Client: The target is the bacterial conjugal transfer protein TrbH: MYKKVMLLMVSLAALSGCTSNGGYGNYAAAPVHLNQKMAQDTVAQLLTLYPPAQTHLCLKQPIQDTYGATLVVALRAKGYSLMEYTTPKRTRRPQASVVAAAPHPDLRYLDLHYIVDAPKSTDLYRVTLQIGNQSISRVFTLTPEGKLYPASAWIRKE

The starting minibinder is: SDEDDKYQKKLEKLYEKAKKDPNKRKEFLKFLEKIVKKYKDEPEDIVGFITLIKEKSDGKDKKFLKEVVKIFEKYFKDHDDIQRLINKLKNQ

The predicted pose of the binder on its target:
Amino acid sequence: MYKKVMLLMVSLAALSGCTSNGGYGNYAAAPVHLNQKMAQDTVAQLLTLYPPAQTHLCLKQPIQDTYGATLVVALRAKGYSLMEYTTPKRTRRPQASVVAAAPHPDLRYLDLHYIVDAPKSTDLYRVTLQIGNQSISRVFTLTPEGKLYPASAWIRKE
Amino acid sequence: SDEDDKYQKKLEKLYEKAKKDPNKRKEFLKFLEKIVKKYKDEPEDIVGFITLIKEKSDGKDKKFLKEVVKIFEKYFKDHDDIQRLINKLKNQ
């Protein structure tokens, strides 16, 4: 009796014990090609807002999905400087030998997070990007032909 | 739908067959190399193919995954972002 209860409790803890990224990540079950299209649309919007040669992006979440993987590759292809998330490590050694370079005076440094989700309605997908002090978002839907259709403009919130 | 979507659907279909039947693995690997070679200059599209295989893989057949990884590495060994994705596929 205790062994079955212990196994059930361990299974529940493993399911409920998933590491949280502070709510950032991809929670949509979208096919790979839709995640790629949403990421490409995100980069197109970022190009209108932030010049690549003057922008350094700091992604503050791990990449575990197609949207994130495409986003990073596409941003770098457009000329953005981008630092990916590294898992914090506890270390007793000082990191003085890896001195963070002083910010370049001509670069704008912006923290970047994303959420991709699918509200419980049919074929709606939402991308939310937090960049610096701003949040931008867009909702997408699928046409019957399987093409992504923007259901809104990119919406900016401060 | 565009050409990339057709290749992703075909790759998924062939991958599911190759998971169930080792005799189908040669057909999958031949098709995979065809598309990786076709997209060797388009790393955004390669991201889609890598992540598709990763999503469908259960990690149980390490020898088959090593053959898959070798194909991606052949064309992207000097691409840091793609190599990170290849390593995630290899080490799952």

Consultant: All structures and binding outcomes here are predicted from modelled complexes, not measured.

Client: Binder Asp45, in helix 3, only grazes target Gln36. What consequence does Asp45→Glu have for binding?

Consultant: Predicted binding becomes stronger, and this design becomes the reference. Glu45 hydrogen-bonds to target Gln40, probably because its extra methylene adds reach. Binder Glu44 gives up its own bond to that residue, while binder Asp2 gains a salt bridge with target Lys147.

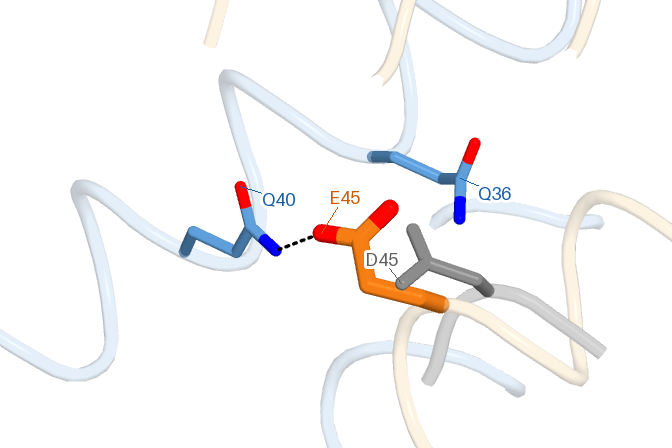
Asp45→Glu beside target Gln36 and Gln40, with the old side chain gray, the new one orange and target residues blue. In every panel, a dashed line is a polar contact in that particular model; only those that persist from model to model count as bonds in the text.

Client: Characterise the effect of Ser1→Asp/Asp81→Glu/Lys88→Leu. Ser1 and Lys88 skim target Lys37 and Ile63, respectively. Asp81 touches target Val73 and pairs with target Arg76, near target Glu84.

Consultant: Strongly unfavourable: predicted binding suffers, so the reference stays. No reliable bound arrangement emerges, leaving no contacts to show which mutation is responsible.

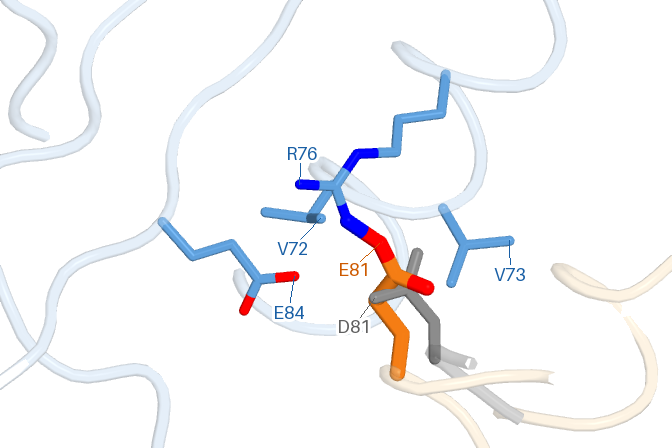
Asp81→Glu with target Val72, Val73, Arg76 and Glu84.

Client: Binder Arg84 forms a salt bridge with target Glu84 but lies near the target's positive Arg76. Could you help me understand how Arg84→Glu affects recognition?

Consultant: Predicted recognition looks essentially the same, and the mutation is not kept. The bridge gives way to a like-charge encounter with target Glu84. Relief from repulsion by target Arg76 may offset that cost.

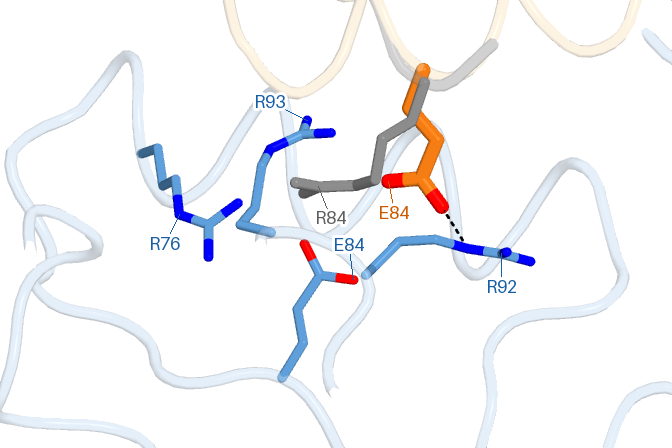
Arg84→Glu with target Arg76, Glu84, Arg92 and Arg93.

Client: Give a verdict on Gln8→Phe/Tyr39→Phe/Phe49→Tyr: tighter, looser or the same? Gln8, in helix 1, hydrogen-bonds to target Gln36; the others have no lasting target contact.

Consultant: Tighter, as modelled, and all three enter the reference. Phe8 rests against target Val32 and His33, while positions 39 and 49 stay off the target. A backbone hydrogen bond with target Gln36 passes from binder Glu44 to Gly48. An aromatic ring plausibly suits the valine and histidine surface, though this step does not isolate it.

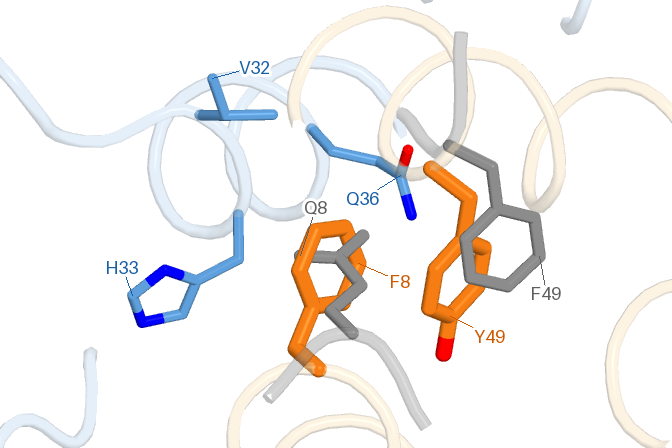
Gln8→Phe/Phe49→Tyr with target Val32, His33 and Gln36.

Client: What does Phe8→Tyr/Lys24→Ser/Glu44→Asp/Glu55→Lys do to binding? Phe8 covers target Val32 and His33, Glu44 lies against target Gln40 and Ala74, Glu55 brushes target Val32, and Lys24 has no regular target partner.

Consultant: Binding is predicted to become much weaker, and the reference stands. The binder cannot be placed with confidence. Shortening Glu44 might spoil its fit, but the other mutations could equally be responsible.

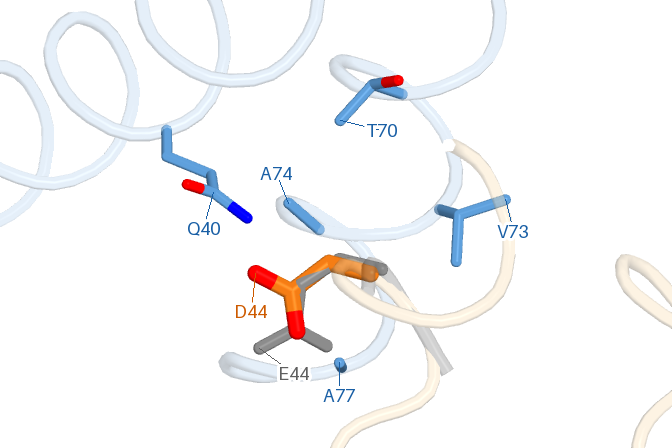
Glu44→Asp with target Gln40, Thr70, Val73, Ala74 and Ala77.

Client: Characterise Lys9→Glu/Lys17→Leu/Glu42→Lys/Lys54→Leu. Lys9 just reaches target Glu145; the rest make no stable contact with the target.

Consultant: Favourable: computed binding improves, making this the reference. None of the new residues steadily touches the target. Elsewhere, binder Thr51 hydrogen-bonds to target Thr66 and binder Ile82 meets target Val73, while binder Phe8 and Thr51 leave target Val32. The benefit may be indirect, perhaps through helix stability or charge distribution; the contacts do not settle it.

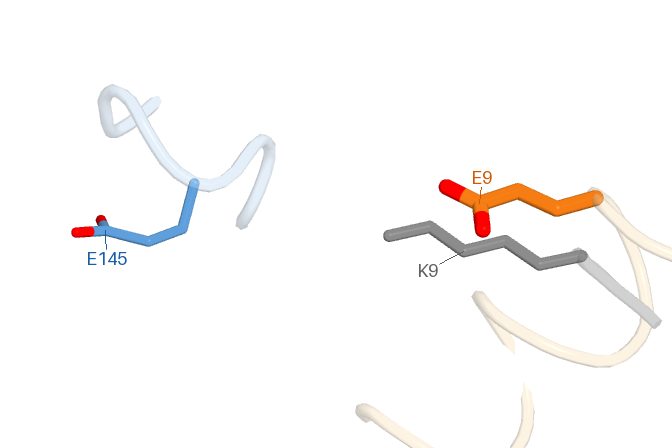
Lys9→Glu with target Glu145.

Client: I wonder how Asp2→Pro/Asp81→Thr/Arg84→Ala affects recognition. The old residues form salt bridges with target Lys147, Arg76 and Glu84, respectively.

Consultant: Predicted recognition suffers greatly, so the reference is unchanged. Pro2 and Ala84 lose hold of the target. Thr81 still touches target Val73 and hydrogen-bonds to target Arg76 and Glu84, but these neutral-to-charged bonds probably cannot replace the lost ion pairs.

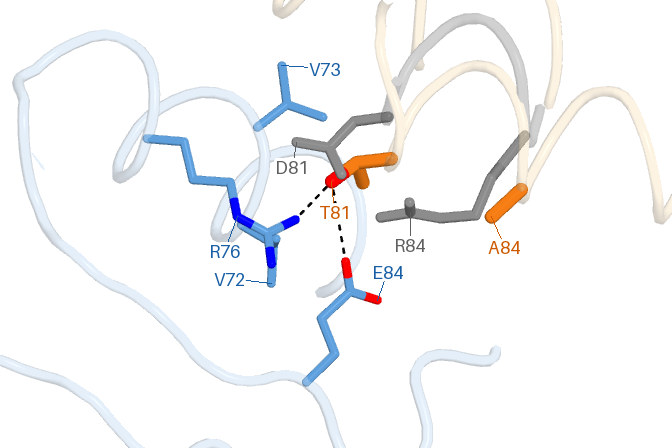
Asp81→Thr/Arg84→Ala with target Val72, Val73, Arg76 and Glu84.

Client: Tighter, looser or the same for Asp4→Tyr/Phe8→Gln/Glu45→Tyr/His79→Asn? Phe8 leans on target His33, and Glu45 hydrogen-bonds to target Gln40 and, through backbone, Gln36. His79 grazes target Val73; Asp4 has no persistent contact.

Consultant: Far looser, by prediction, with no dependable pose, so the reference holds. Removing the ring at 8 and putting a bulky one at 45 could both hurt, but their effects cannot be separated here.

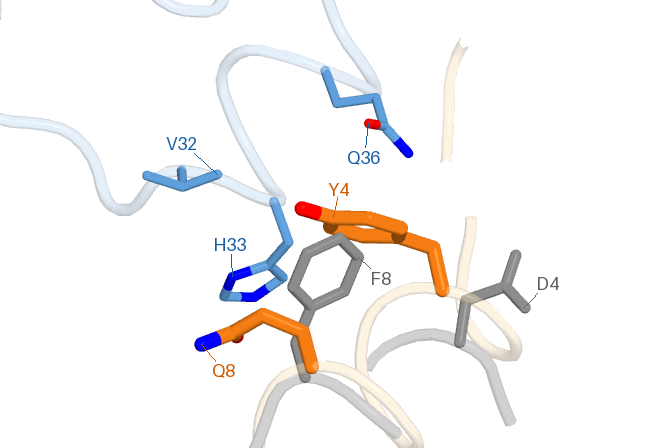
Phe8→Gln/Asp4→Tyr laid onto the reference pose, with target Val32, His33 and Gln36.

Client: What consequence does Glu44→Ser/Val47→Leu/Gly48→Ala/Asp81→Gly have? Glu44 touches target Ala74, and Val47 nestles among target Ala69, Thr70 and Val73. Gly48 has a backbone bond with target Gln36, and Asp81 engages target Val73 and Arg76.

Consultant: Expected binding becomes much weaker, and nothing is carried forward. The model finds no convincing placement. Larger residues at 47 and 48 may crowd a close helix contact, and glycine at 81 cannot form a salt bridge.

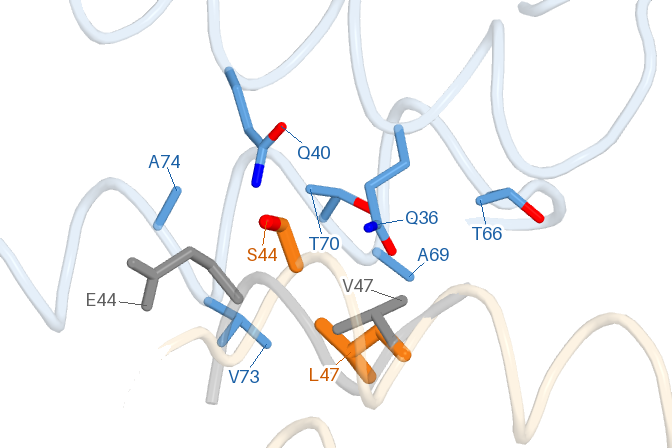
Glu44→Ser/Val47→Leu laid onto the reference pose, with target Gln36, Gln40, Thr66, Ala69, Thr70, Val73 and Ala74.

Client: Characterise Phe8→His/Glu44→Leu/Ile46→Gln. Phe8 contacts target His33, Glu44 contacts target Ala74, and Ile46 scarcely reaches target Gln36.

Consultant: Very unfavourable: modelled binding suffers, and the reference remains. His8 sits against target Val32. Leu44 touches target Val73 and Ala74 and makes a backbone bond with target Gln36. However, binder Glu45 loses its hydrogen bonds and binder Pro43 leaves target Val73, losses that may outweigh the new packing.

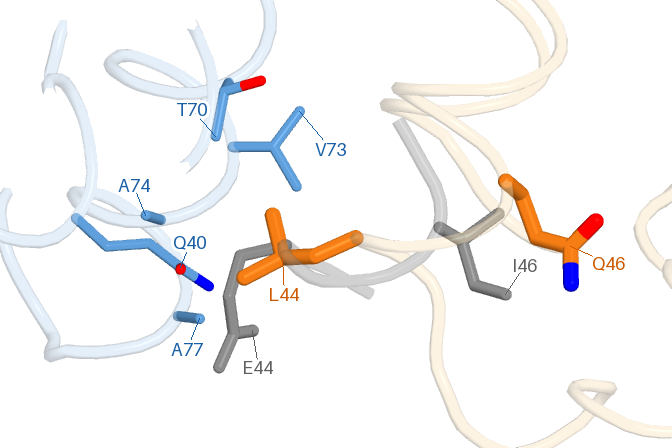
Glu44→Leu/Ile46→Gln with target Gln40, Thr70, Val73, Ala74 and Ala77.

Client: Help me understand recognition after Phe8→Gln/Glu45→Asn/Arg84→Lys. Beforehand, Phe8 meets target His33, Glu45 bonds to target Gln36 and Gln40, and Arg84 pairs with target Glu84.

Consultant: Recognition suffers badly in the prediction, so these mutations are dropped. Gln8 touches target His33 and bonds to target Gln36, and Lys84 preserves the salt bridge, but Asn45 hardly reaches either target glutamine. That fits a need for length at 45, as the earlier aspartate suggests, without proving it.

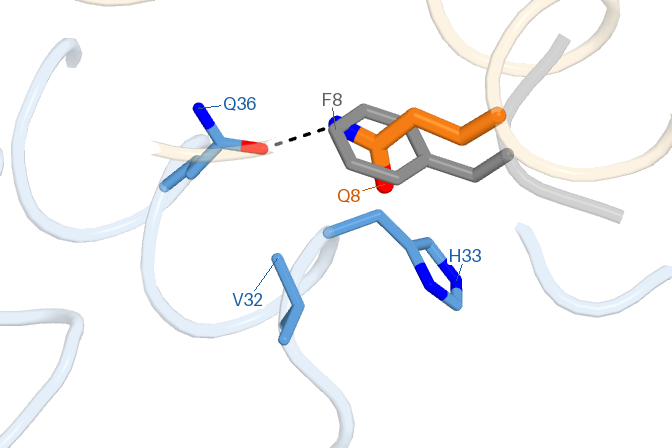
Phe8→Gln with target Val32, His33 and Gln36.

Client: Binder Leu52 only brushes target Val32. Your verdict on Leu52→Met: tighter, looser or the same?

Consultant: About the same, as computed, and the reference keeps leucine. Met52 makes equally faint contact, although binder Asp5 gains a hydrogen bond to target His33. This peripheral position seems to accept either hydrophobic side chain.

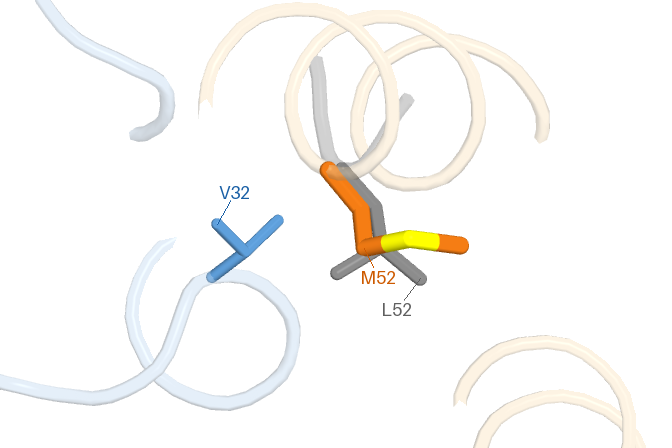
Leu52→Met with target Val32.

Client: What happens to binding with Ser1→Gln/Asp2→Tyr/Glu44→Asn/Glu45→Thr? Ser1 skims target Lys37, Asp2 pairs with target Lys147, Glu44 touches target Ala74, and Glu45 bonds to target Gln36 and Gln40.

Consultant: Predicted binding becomes far weaker, leaving the reference in place. There is no trustworthy complex to inspect. Losing the acidic groups that hold target Lys147 and Gln40 may contribute, as may the change at 44.

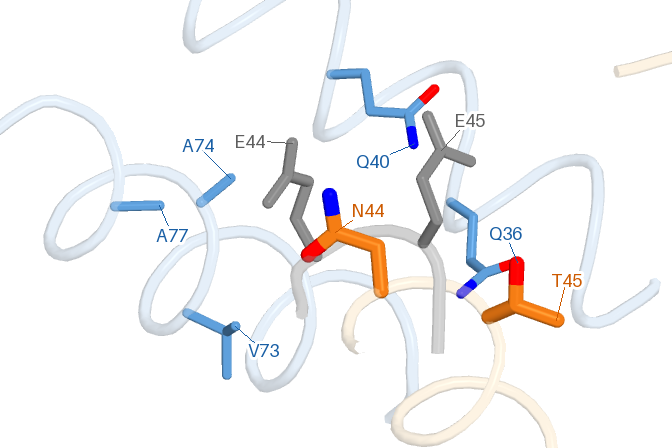
Glu44→Asn/Glu45→Thr with target Gln36, Gln40, Val73, Ala74 and Ala77.

Client: Characterise Glu44→Asn alone, replacing the residue that rests on target Ala74.

Consultant: Sharply unfavourable for predicted binding, so the reference stays. Asn44 merely grazes target Gln36, and the binder shifts. Its Asp2 loses the bridge to target Lys147, its Pro43 leaves target Val73, and its Glu45 loses the backbone bond with target Gln36. Glutamate may therefore help seat the whole binder.

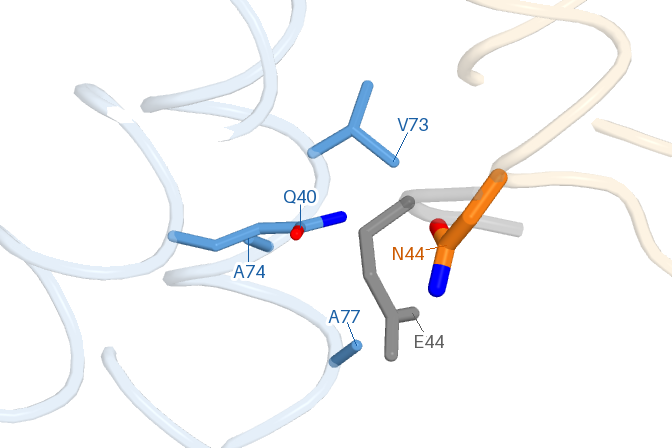
Glu44→Asn with target Gln40, Val73, Ala74 and Ala77.

Client: Starting from that same contact with target Ala74, how does Glu44→Ile affect recognition?

Consultant: Modelled recognition suffers greatly, and the mutation is not kept. Ile44 packs against target Thr70, Val73 and Ala74 and gains a backbone bond with target Gln36. Yet, as in the leucine variant, binder Pro43 loses its packing and binder Glu45 its hydrogen bonds. More hydrophobic contact here apparently comes at the neighbours' expense.

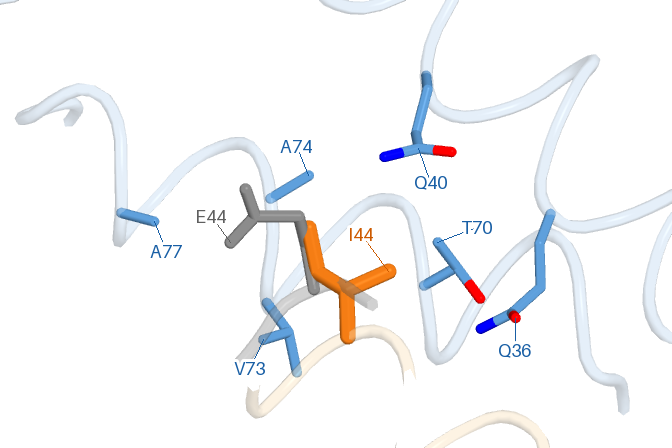
Glu44→Ile with target Gln36, Gln40, Thr70, Val73, Ala74 and Ala77.

Client: Which design is best overall?

Consultant: The reference from the sixth step, predicted to bind far better than the start, with a confidently modelled interface. It carries Gln8→Phe/Lys9→Glu/Lys17→Leu/Tyr39→Phe/Glu42→Lys/Asp45→Glu/Phe49→Tyr/Lys54→Leu.

Its sequence is: SDEDDKYFEKLEKLYELAKKDPNKRKEFLKFLEKIVKKFKDKPEEIVGYITLILEKSDGKDKKFLKEVVKIFEKYFKDHDDIQRLINKLKNQ

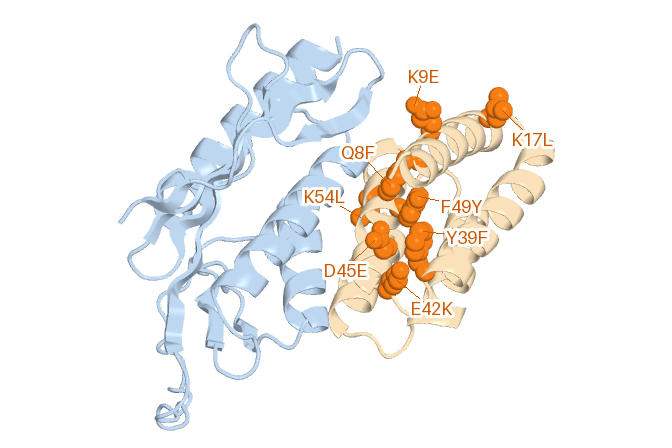
The whole final complex, with the target pale blue, the binder pale orange and side chains that differ from the start as orange spheres.

Client: What does this target want from a binder?

Consultant: The predictions favour a closely fitted helix 3, with compact, nonpolar Pro43 and Val47 against the patch around target Val73, Gly48 beside target Gln36, and Thr51 hydrogen-bonding to target Thr66. The clearest evidence is for glutamate at binder positions 44 and 45: the first seems to preserve the seating, and the second reaches target Gln40.

On the flanks, the favoured design sets acidic Asp2 and Asp5 against target Lys147, with Asp5 also reaching target Lys37, and aromatic Phe8 on target His33. In helix 5, Ile82 touches target Val73, while Asp81 and Arg84 pair with target Arg76 and Glu84. Support for these is less direct, coming from contacts and combined mutations, and reversing binder Arg84's charge alone changes little.

The predictions argue against asparagine or isoleucine at 44 and, more tentatively, against other replacements there, shorter residues at 45, added bulk at 47 and 48, and removing several salt bridges together. A new contact is worth little if it displaces those around it.